# Substitutions in a nanobody directed at Variovorax AlgA

The target was the alginate biosynthesis protein AlgA from Variovorax, in a sequence that may represent a single domain. The site comprised strands and loops near its N-terminus, together with a neighbouring surface of hydrophobic and charged side chains.

Target sequence: MKPGEALSLQYHHKRAEHWVVVQGTAIVQIGDVEHKTLPGEYRYIPLKEKHRLTNIGQDELVLIEVQCGSYLGEDDIVRLVDTYGRV

Starting nanobody: QVQLVESGGGLVQPGGSLRLSCVASGFTSGDYMDNWFRQAPGKEREFVAGVFSDSGRTYYADSVKGRFTVSRDDAKNTVYLQMNSLKPEDTGVYYCKRHYLDSGEDLWGQGTQVTVSS

This is the structural model for those sequences.
Amino acid sequence: MKPGEALSLQYHHKRAEHWVVVQGTAIVQIGDVEHKTLPGEYRYIPLKEKHRLTNIGQDELVLIEVQCGSYLGEDDIVRLVDTYGRV
Amino acid sequence: QVQLVESGGGLVQPGGSLRLSCVASGFTSGDYMDNWFRQAPGKEREFVAGVFSDSGRTYYADSVKGRFTVSRDDAKNTVYLQMNSLKPEDTGVYYCKRHYLDSGEDLWGQGTQVTVSS
């Protein structure tokens, strides 16, 4: 993940995730809380918890993701739309 | 189809201010992060600031925190970078980039030159 990139805000029904930052600095959103995560640090993403990975550093962000659960298919994803819209 | 066009660059003295604009033309759907990058001569392009389309949440590189402000005007499909207390090290070409959150695709503008010179 390069600087100025992010995932959509998402959650999963049937898997949890373990994220370990290898290189760079991550902003990891879990629920409504953001976590600055440095190399060697880790975050646990529970089942059905909304999360987003964002890179606002100057280096490429590299992390290892371990998926754990009853179903690991790529179709187990719910992408969230911004509920704080400006209409 | 969608194009990003930067404007507002120029020559300014140290301590001065500039406001950059990035206008997105065309229609797009989905959520994105609009970013400002800059590139000084002989250096790599670096992240400056970003704003999410979904929440309006903003982020800044450490080198510009407290001096630069990124904002959006959704009615004009425009993102701004207000640059205050400019320093010679802020000199470079400033690019806007739209990063689409679902696809991971990037759109880049052409850049606008900012020169901070005593």
């Amino acid at each position: 993940m390069k600087p100025g990139e992010a995932l959509s805000l998402q959650y999963h029904h049937k898997r949890a995730e373990h994220w370990v930052v290898v290189q760079g600095t991550a902003i990891v959103q879990i629920g409504d809380v953001e976590h600055k995560t440095l190399p060697g640090e880790y975050r646990y993403i529970p089942l059905k918890e909304k999360h987003r990975l964002t890179n606002i550093g100057q280096d490429e962000l590299v992390l290892i993701e371990v998926q754990c659960g009853s179903y690991l298919g790529e179709d187990d994803i719910v992408r969230l739309v911004d509920t704080y819209g400006r209409v | 189809q969608v194009q990003l066009v930067e404007s507002g660059g120029g020559l300014v003295q140290p301590g001065g201010s500039l406001r950059l604009s990035c206008v997105a033309s065309g229609f797009t759907s989905g959520d994105y992060m609009d970013n400002w990058f800059r590139q000084a001569p002989g250096k790599e392009r670096e992240f400056v600031a970003g704003v999410f389309s979904d929440s309006g949440r903003t982020y800044y590189a450490d080198s510009v925190k407290g001096r630069f402000t990124v904002s959006r005007d959704d009615a004009k499909n425009t993102v701004y970078l207000q640059m205050n207390s400019l320093k010679p090290e802020d000199t470079g070409v400033y690019y806007c980039k739209r990063h689409y959150l679902d696809s991971g695709e990037d759109l880049w503008g052409q850049g606008t030159q900012v020169t901070v010179s005593s």

Nothing was measured experimentally, and all structures and effects on binding were computed predictions. Residues were numbered sequentially along each chain, not by an antibody scheme. Each trial was compared with the parent sequence, meaning the best design up to that point.

## CDR3 and CDR2 around target Ala6 and Arg52

In trial 1, His99→Ile in CDR3 was expected to leave affinity about the same, and it was not kept. Histidine had rested against target Glu5 and Ala6 and hydrogen-bonded to the Ala6 backbone, whereas isoleucine touched only Glu5. The pose shifted, and binder Lys97 traded its hydrogen bonds to the target backbone for a salt bridge with Glu5, which may have compensated.

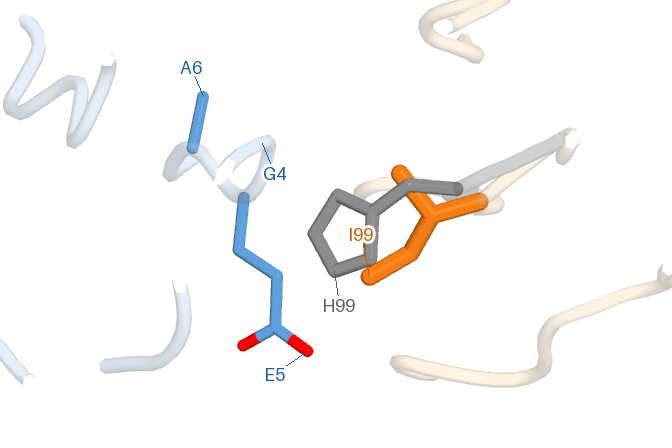
His99→Ile beside target Gly4, Glu5 and Ala6, with the old side chain in gray, the new one in orange and target residues in blue. Throughout, dashed lines are the polar contacts of just the one model drawn; the text goes by what most predictions agree on, which may be fewer bonds.

Trial 2, Phe52→Trp in CDR2, was expected to reduce affinity greatly. The phenyl ring had lain against target Ala6, Arg52 and Thr54, and the variant could not be placed reliably. The larger indole may not have fitted this surface.

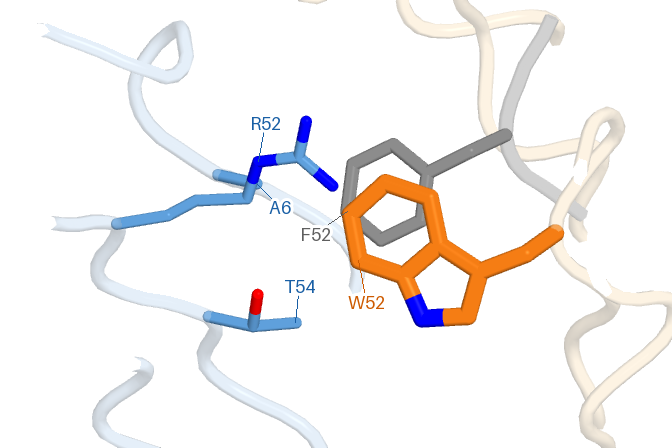
Phe52→Trp with target Ala6, Arg52 and Thr54.

Phe52→Tyr, in trial 3, was expected to reduce affinity. Although it added only a hydroxyl, no dependable pose emerged, perhaps because that polar group was costly to bury.

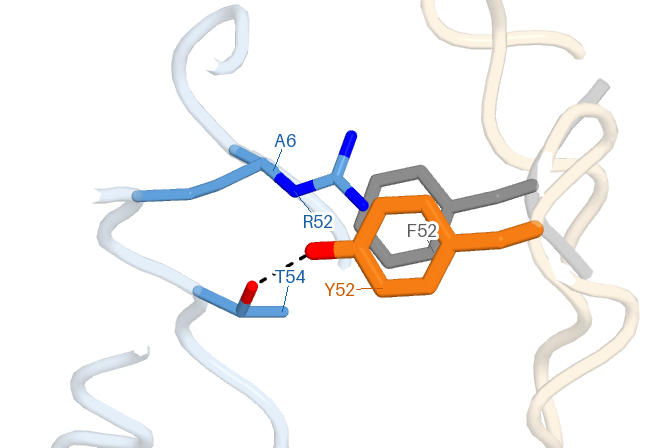
Phe52→Tyr with target Ala6, Arg52 and Thr54.

Trial 4 introduced Leu101→His in CDR3, with little expected effect on affinity, and the parent sequence stood. Leucine had contacted target Ala6 and Ser8, with a main-chain hydrogen bond to Ser8. Histidine lay against Ala6 and Leu7 without that bond. Elsewhere, binder Asp31 reached target Val81 while binder Lys97 lost its hydrogen bonds, so gains and losses may have balanced.

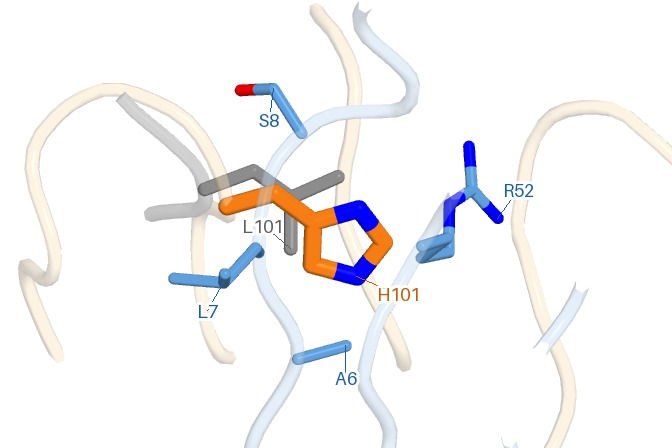
Leu101→His with target Ala6, Leu7, Ser8 and Arg52.

In trial 5, Phe52→Ser was expected to reduce affinity. Serine removed the ring that had covered target Ala6, Arg52 and Thr54, and the pose became uncertain. Together with the larger replacements, this suggested that both the size and the nonpolar character of phenylalanine mattered.

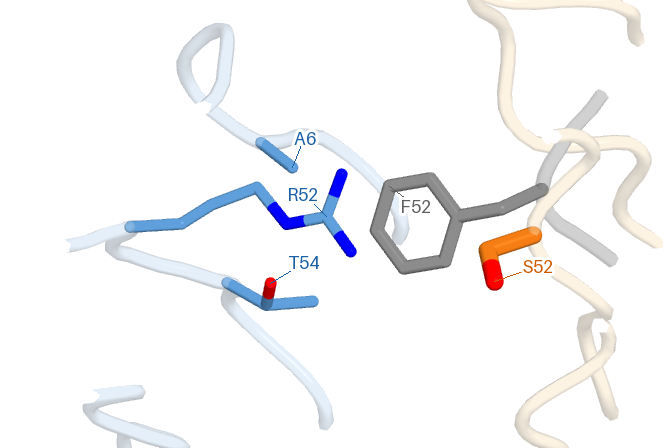
Phe52→Ser with target Ala6, Arg52 and Thr54.

Trial 6, Asp54→Leu in CDR2, was expected to enhance affinity, and the variant became the parent sequence. Aspartate had formed a salt bridge with target Arg52 but had also pressed against the like-charged target Asp82. Leucine made no persistent contact, and binder Lys97 lost its bond to target Gly4. The benefit therefore probably came from removing a poorly placed negative charge, even at the cost of a salt bridge.

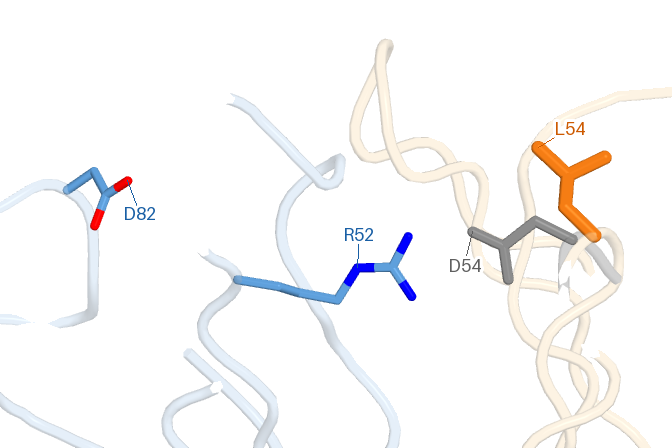
Asp54→Leu with target Arg52 and Asp82.

## The target's N-terminal segment and the surface around Glu34

Trial 7 combined Phe52→Tyr, Leu101→Gly and Asp102→Ser, which were expected to reduce affinity sharply. In the parent sequence, Phe52 met target Ala6 and Arg52, Leu101 ran along target Ala6 to Ser8, and Asp102 grazed Ser8. The variant had no reliable pose. Tyrosine had already been unfavorable alone, and glycine may have added to the loss by loosening CDR3.

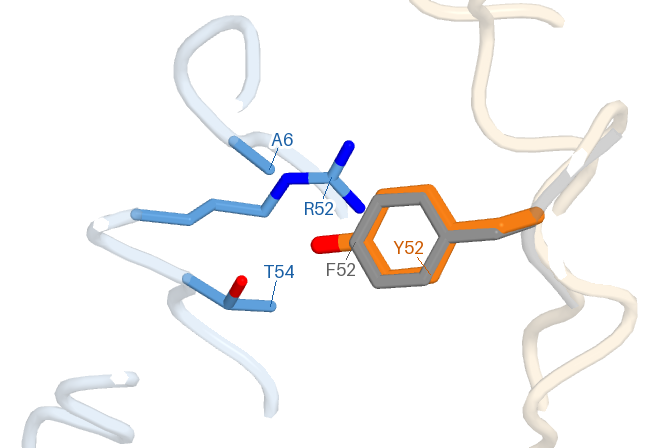
Phe52→Tyr, superimposed on the parent pose, with target Ala6, Arg52 and Thr54.

Asp31→Asn, Asn35→Thr and Tyr59→Met, in trial 8, were expected to reduce affinity greatly. In CDR1, Asp31 had only brushed the target, while Asn35 had hydrogen-bonded to the backbone of target Gly4. In CDR2, Tyr59 had lain against target Ile27, Glu34 and Ile56 and hydrogen-bonded to Glu34, a bond methionine could not donate. With no trustworthy pose, the loss could not be assigned to one substitution.

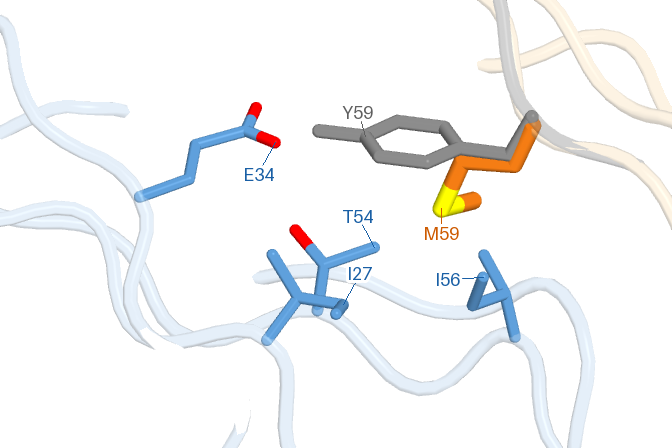
Tyr59→Met, superimposed on the parent pose, with target Ile27, Glu34, Thr54 and Ile56.

For trial 9, comprising Asn35→Ser, Tyr59→Leu and Asp106→Gln, a large reduction in affinity was expected. Glutamine removed a CDR3 negative charge near target Glu5, but any relief was apparently outweighed by changing the partners of target Gly4 and Glu34. The new contacts could not be established.

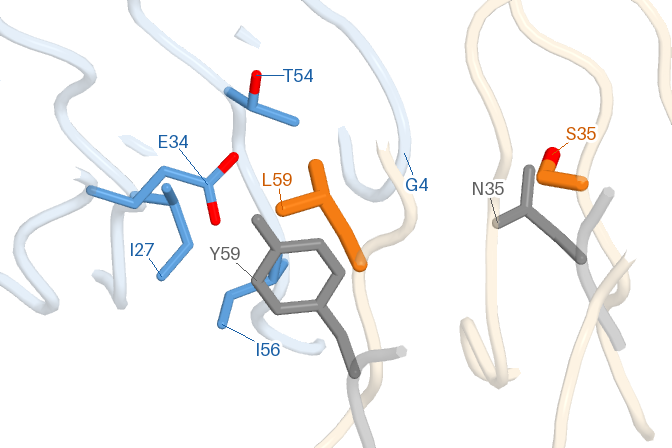
Tyr59→Leu and Asn35→Ser with target Gly4, Ile27, Glu34, Thr54 and Ile56.

Trial 10 made Tyr59→Asn, Lys97→Arg and Asp106→Leu and was expected to reduce affinity severely. Binder Lys97 had bonded to the backbone of target Pro3, and again the variant could not be positioned with confidence. Loss of Tyr59 was common to trials 8 to 10, which implicated it without isolating it.

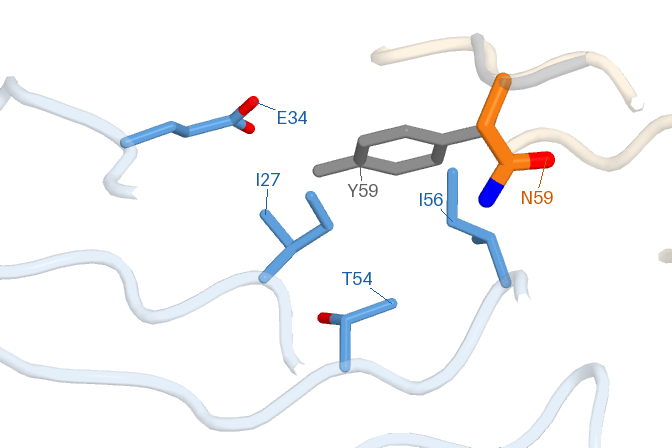
Tyr59→Asn, superimposed on the parent pose, with target Ile27, Glu34, Thr54 and Ile56.

In trial 11, Leu101→Thr left expected affinity essentially unchanged and was not retained. Threonine covered target Ala6, Leu7 and Ser8 as leucine had, suggesting that a large hydrophobic side chain was unnecessary. Binder Asp31 gained a salt bridge with target Arg52, and both it and Leu54 reached target Val81, while binder Tyr59 left target Ile27.

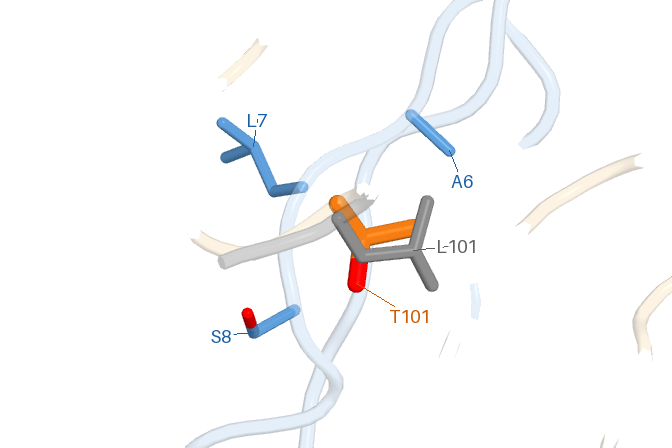
Leu101→Thr with target Ala6, Leu7 and Ser8, the parent binder overlaid on the new pose.

Trial 12 joined Phe52→Tyr, Leu101→Val and Asp106→Pro, a set expected to reduce affinity. Tyrosine kept the ring contacts and hydrogen-bonded to target Thr54, valine preserved those of leucine, and proline removed the like charge near target Glu5. These contacts did not explain the loss, although it agreed with the result for Tyr52 alone.

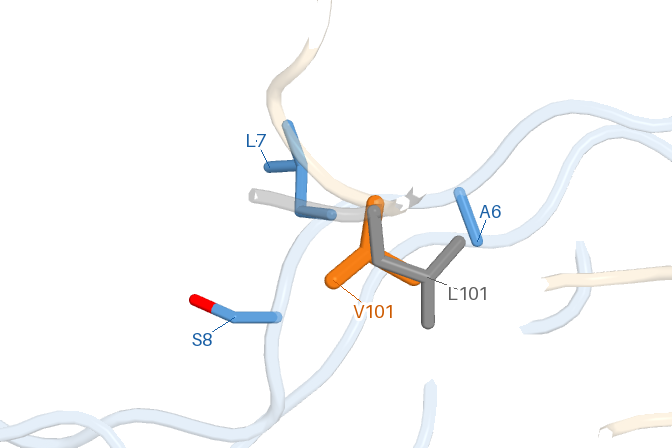
Leu101→Val with target Ala6, Leu7 and Ser8, the parent binder overlaid on the new pose.

Met33→Phe, Tyr100→Asp and Leu101→Thr, in trial 13, were expected to enhance affinity, and all were carried forward. In CDR1, methionine had only skimmed target Gly4, Thr54 and Ile56, whereas phenylalanine settled against these residues and Glu5. Binder Thr101 formed a main-chain hydrogen bond with target Ser8, and position 100 had no lasting contact before or after. Binder Asp31 also engaged target Arg52 and Val81, and framework Phe37 reached target Gly4. Since Thr101 alone had been neutral, better filling by the Phe33 ring was a plausible cause, but it was not tested separately.

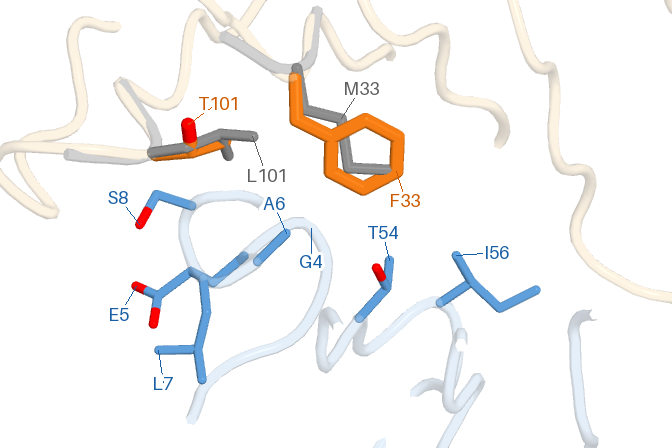
Leu101→Thr and Met33→Phe with target Gly4 to Ser8, Thr54 and Ile56, the parent binder overlaid on the new pose.

In trial 14, Asn35→Gly, Phe52→Ile and Tyr59→Asn were expected to reduce affinity greatly. They removed the side chain bonded to target Gly4 and the rings facing target Arg52 and Glu34. No credible pose remained, consistent with a broad loss of packing.

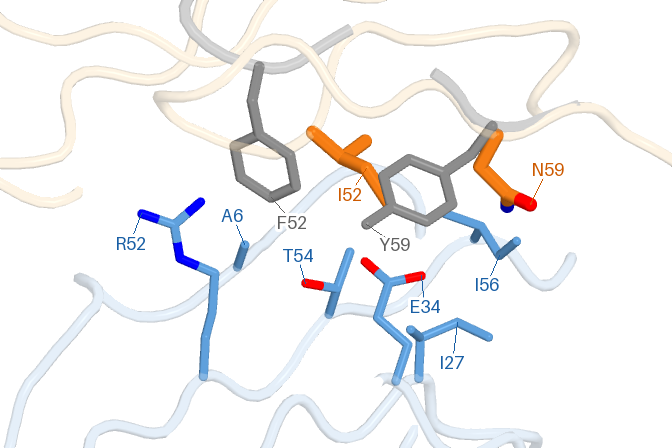
Phe52→Ile and Tyr59→Asn, superimposed on the parent pose, with target Ala6, Ile27, Glu34, Arg52, Thr54 and Ile56.

## The edge near target Arg79 and Val81, and adjoining contacts

Trial 15, Asp31→Leu, was expected to reduce affinity. Leucine still touched target Val81 but could not form the salt bridge with target Arg52, and binder Thr101 lost its packing against target Leu7 and Ser8. A negative charge thus appeared useful at binder position 31, in contrast to position 54.

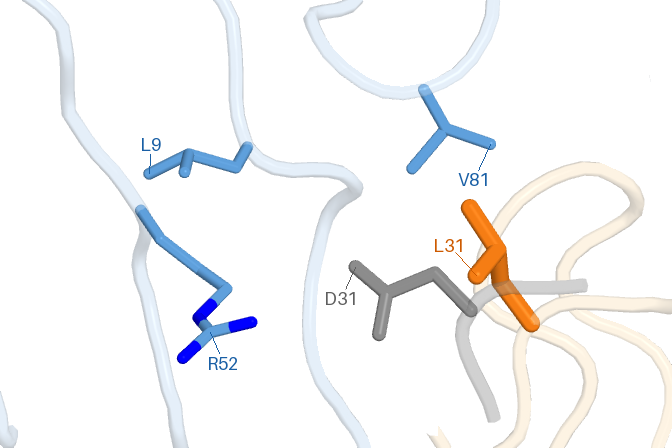
Asp31→Leu with target Leu9, Arg52 and Val81.

With Gly30→Ser, Asn35→Ile and Leu54→Ile, trial 16 was expected to reduce affinity sharply. Binder position 30 stayed marginal, and Ile54 made less contact with target Val81 than leucine had. Ile35 remained against target Gly4 but lost the hydrogen bond. Binder Phe37, Lys97 and Thr101 also lost contacts with target Gly4, Pro3 and Ala6, respectively, so the bulkier branched residue at 35 may have disturbed the fit along this segment.

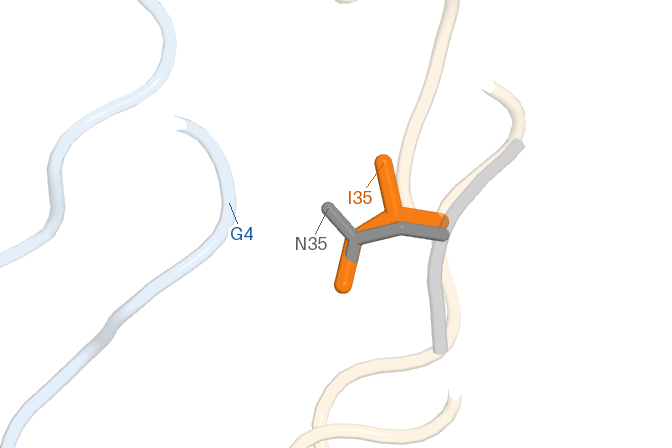
Asn35→Ile with target Gly4.

Trial 17 comprised Ser29→Leu, Phe52→Leu and Thr101→Leu, and lower affinity was expected. Binder position 29 had no stable contact in either form. Leu52 retained target Arg52 but not Ala6 or Thr54, and Leu101 kept a backbone hydrogen bond to target Ser8 without packing against it. Binder Asp31 lost its hold on target Arg52 and Val81, and new contacts from binder Arg57 apparently did not compensate.

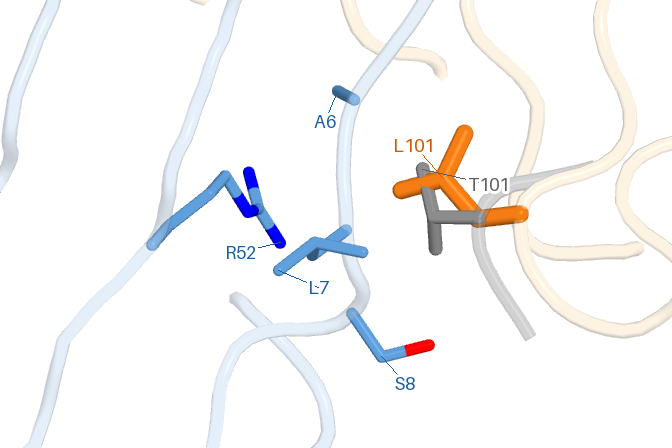
Thr101→Leu with target Ala6, Leu7, Ser8 and Arg52.

In trial 18, Asn35→Thr, Leu54→Val and Asp102→Glu made no appreciable difference to expected affinity and were not adopted. Thr35 lost the bond to target Gly4, and Val54 no longer reached target Val81. Asp102 had formed salt bridges with target Arg79 and Arg86, whereas glutamate simply rested against Arg79. These interactions therefore seemed dispensable in this parent sequence.

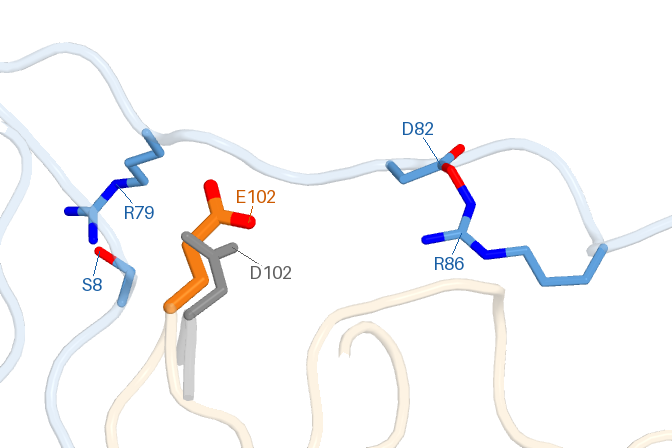
Asp102→Glu with target Ser8, Arg79, Asp82 and Arg86.

Trial 19, Asp102→Ile, was expected to enhance affinity and was retained. Isoleucine replaced the salt bridges to target Arg79 and Arg86 with packing against Arg79 and Val81, while binder Asn35 lost its bond to target Gly4. Surface salt bridges often contribute little because water competes for the charges, so covering nonpolar surface may have been worth more.

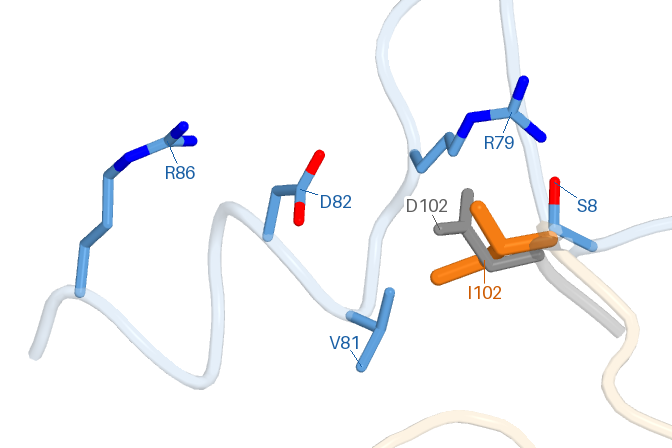
Asp102→Ile with target Ser8, Arg79, Val81, Asp82 and Arg86.

## The whole interface

The best design came from trial 19 and carried Met33→Phe, Asp54→Leu, Tyr100→Asp, Leu101→Thr and Asp102→Ile. Together these substitutions were expected to enhance affinity greatly over the starting nanobody, and the interface was predicted with confidence.

Final nanobody: QVQLVESGGGLVQPGGSLRLSCVASGFTSGDYFDNWFRQAPGKEREFVAGVFSLSGRTYYADSVKGRFTVSRDDAKNTVYLQMNSLKPEDTGVYYCKRHDTISGEDLWGQGTQVTVSS

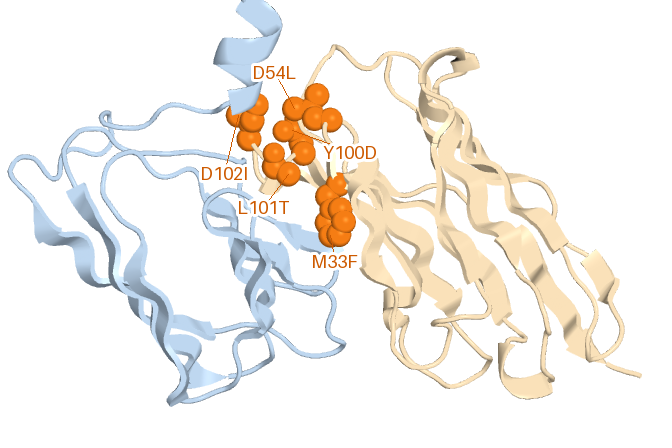
The final complex, with the target in pale blue, the binder in pale orange and side chains that differ from the start as orange spheres.

The predictions favored an aromatic core on the binder: Phe33 over target Gly4, Glu5, Thr54 and Ile56, Phe52 over Ala6, Arg52 and Thr54, and Tyr59 hydrogen-bonded to target Glu34. The evidence was firmest for Phe52, because positions 33 and 59 changed only in combinations. Framework Phe37 and Phe47 added packing, while Lys97, His99 and Thr101 bonded to the target's N-terminal backbone, with some variety tolerated at 99 and 101. Around target Val81, the preferred binder residues were an aspartate at 31, paired with target Arg52, and aliphatic side chains in place of aspartate at 54 and 102. The predictions argued against resizing or hydroxylating Phe52 and against removing the charge at 31. Less directly, they also disfavored replacing Tyr59 or placing isoleucine at 35.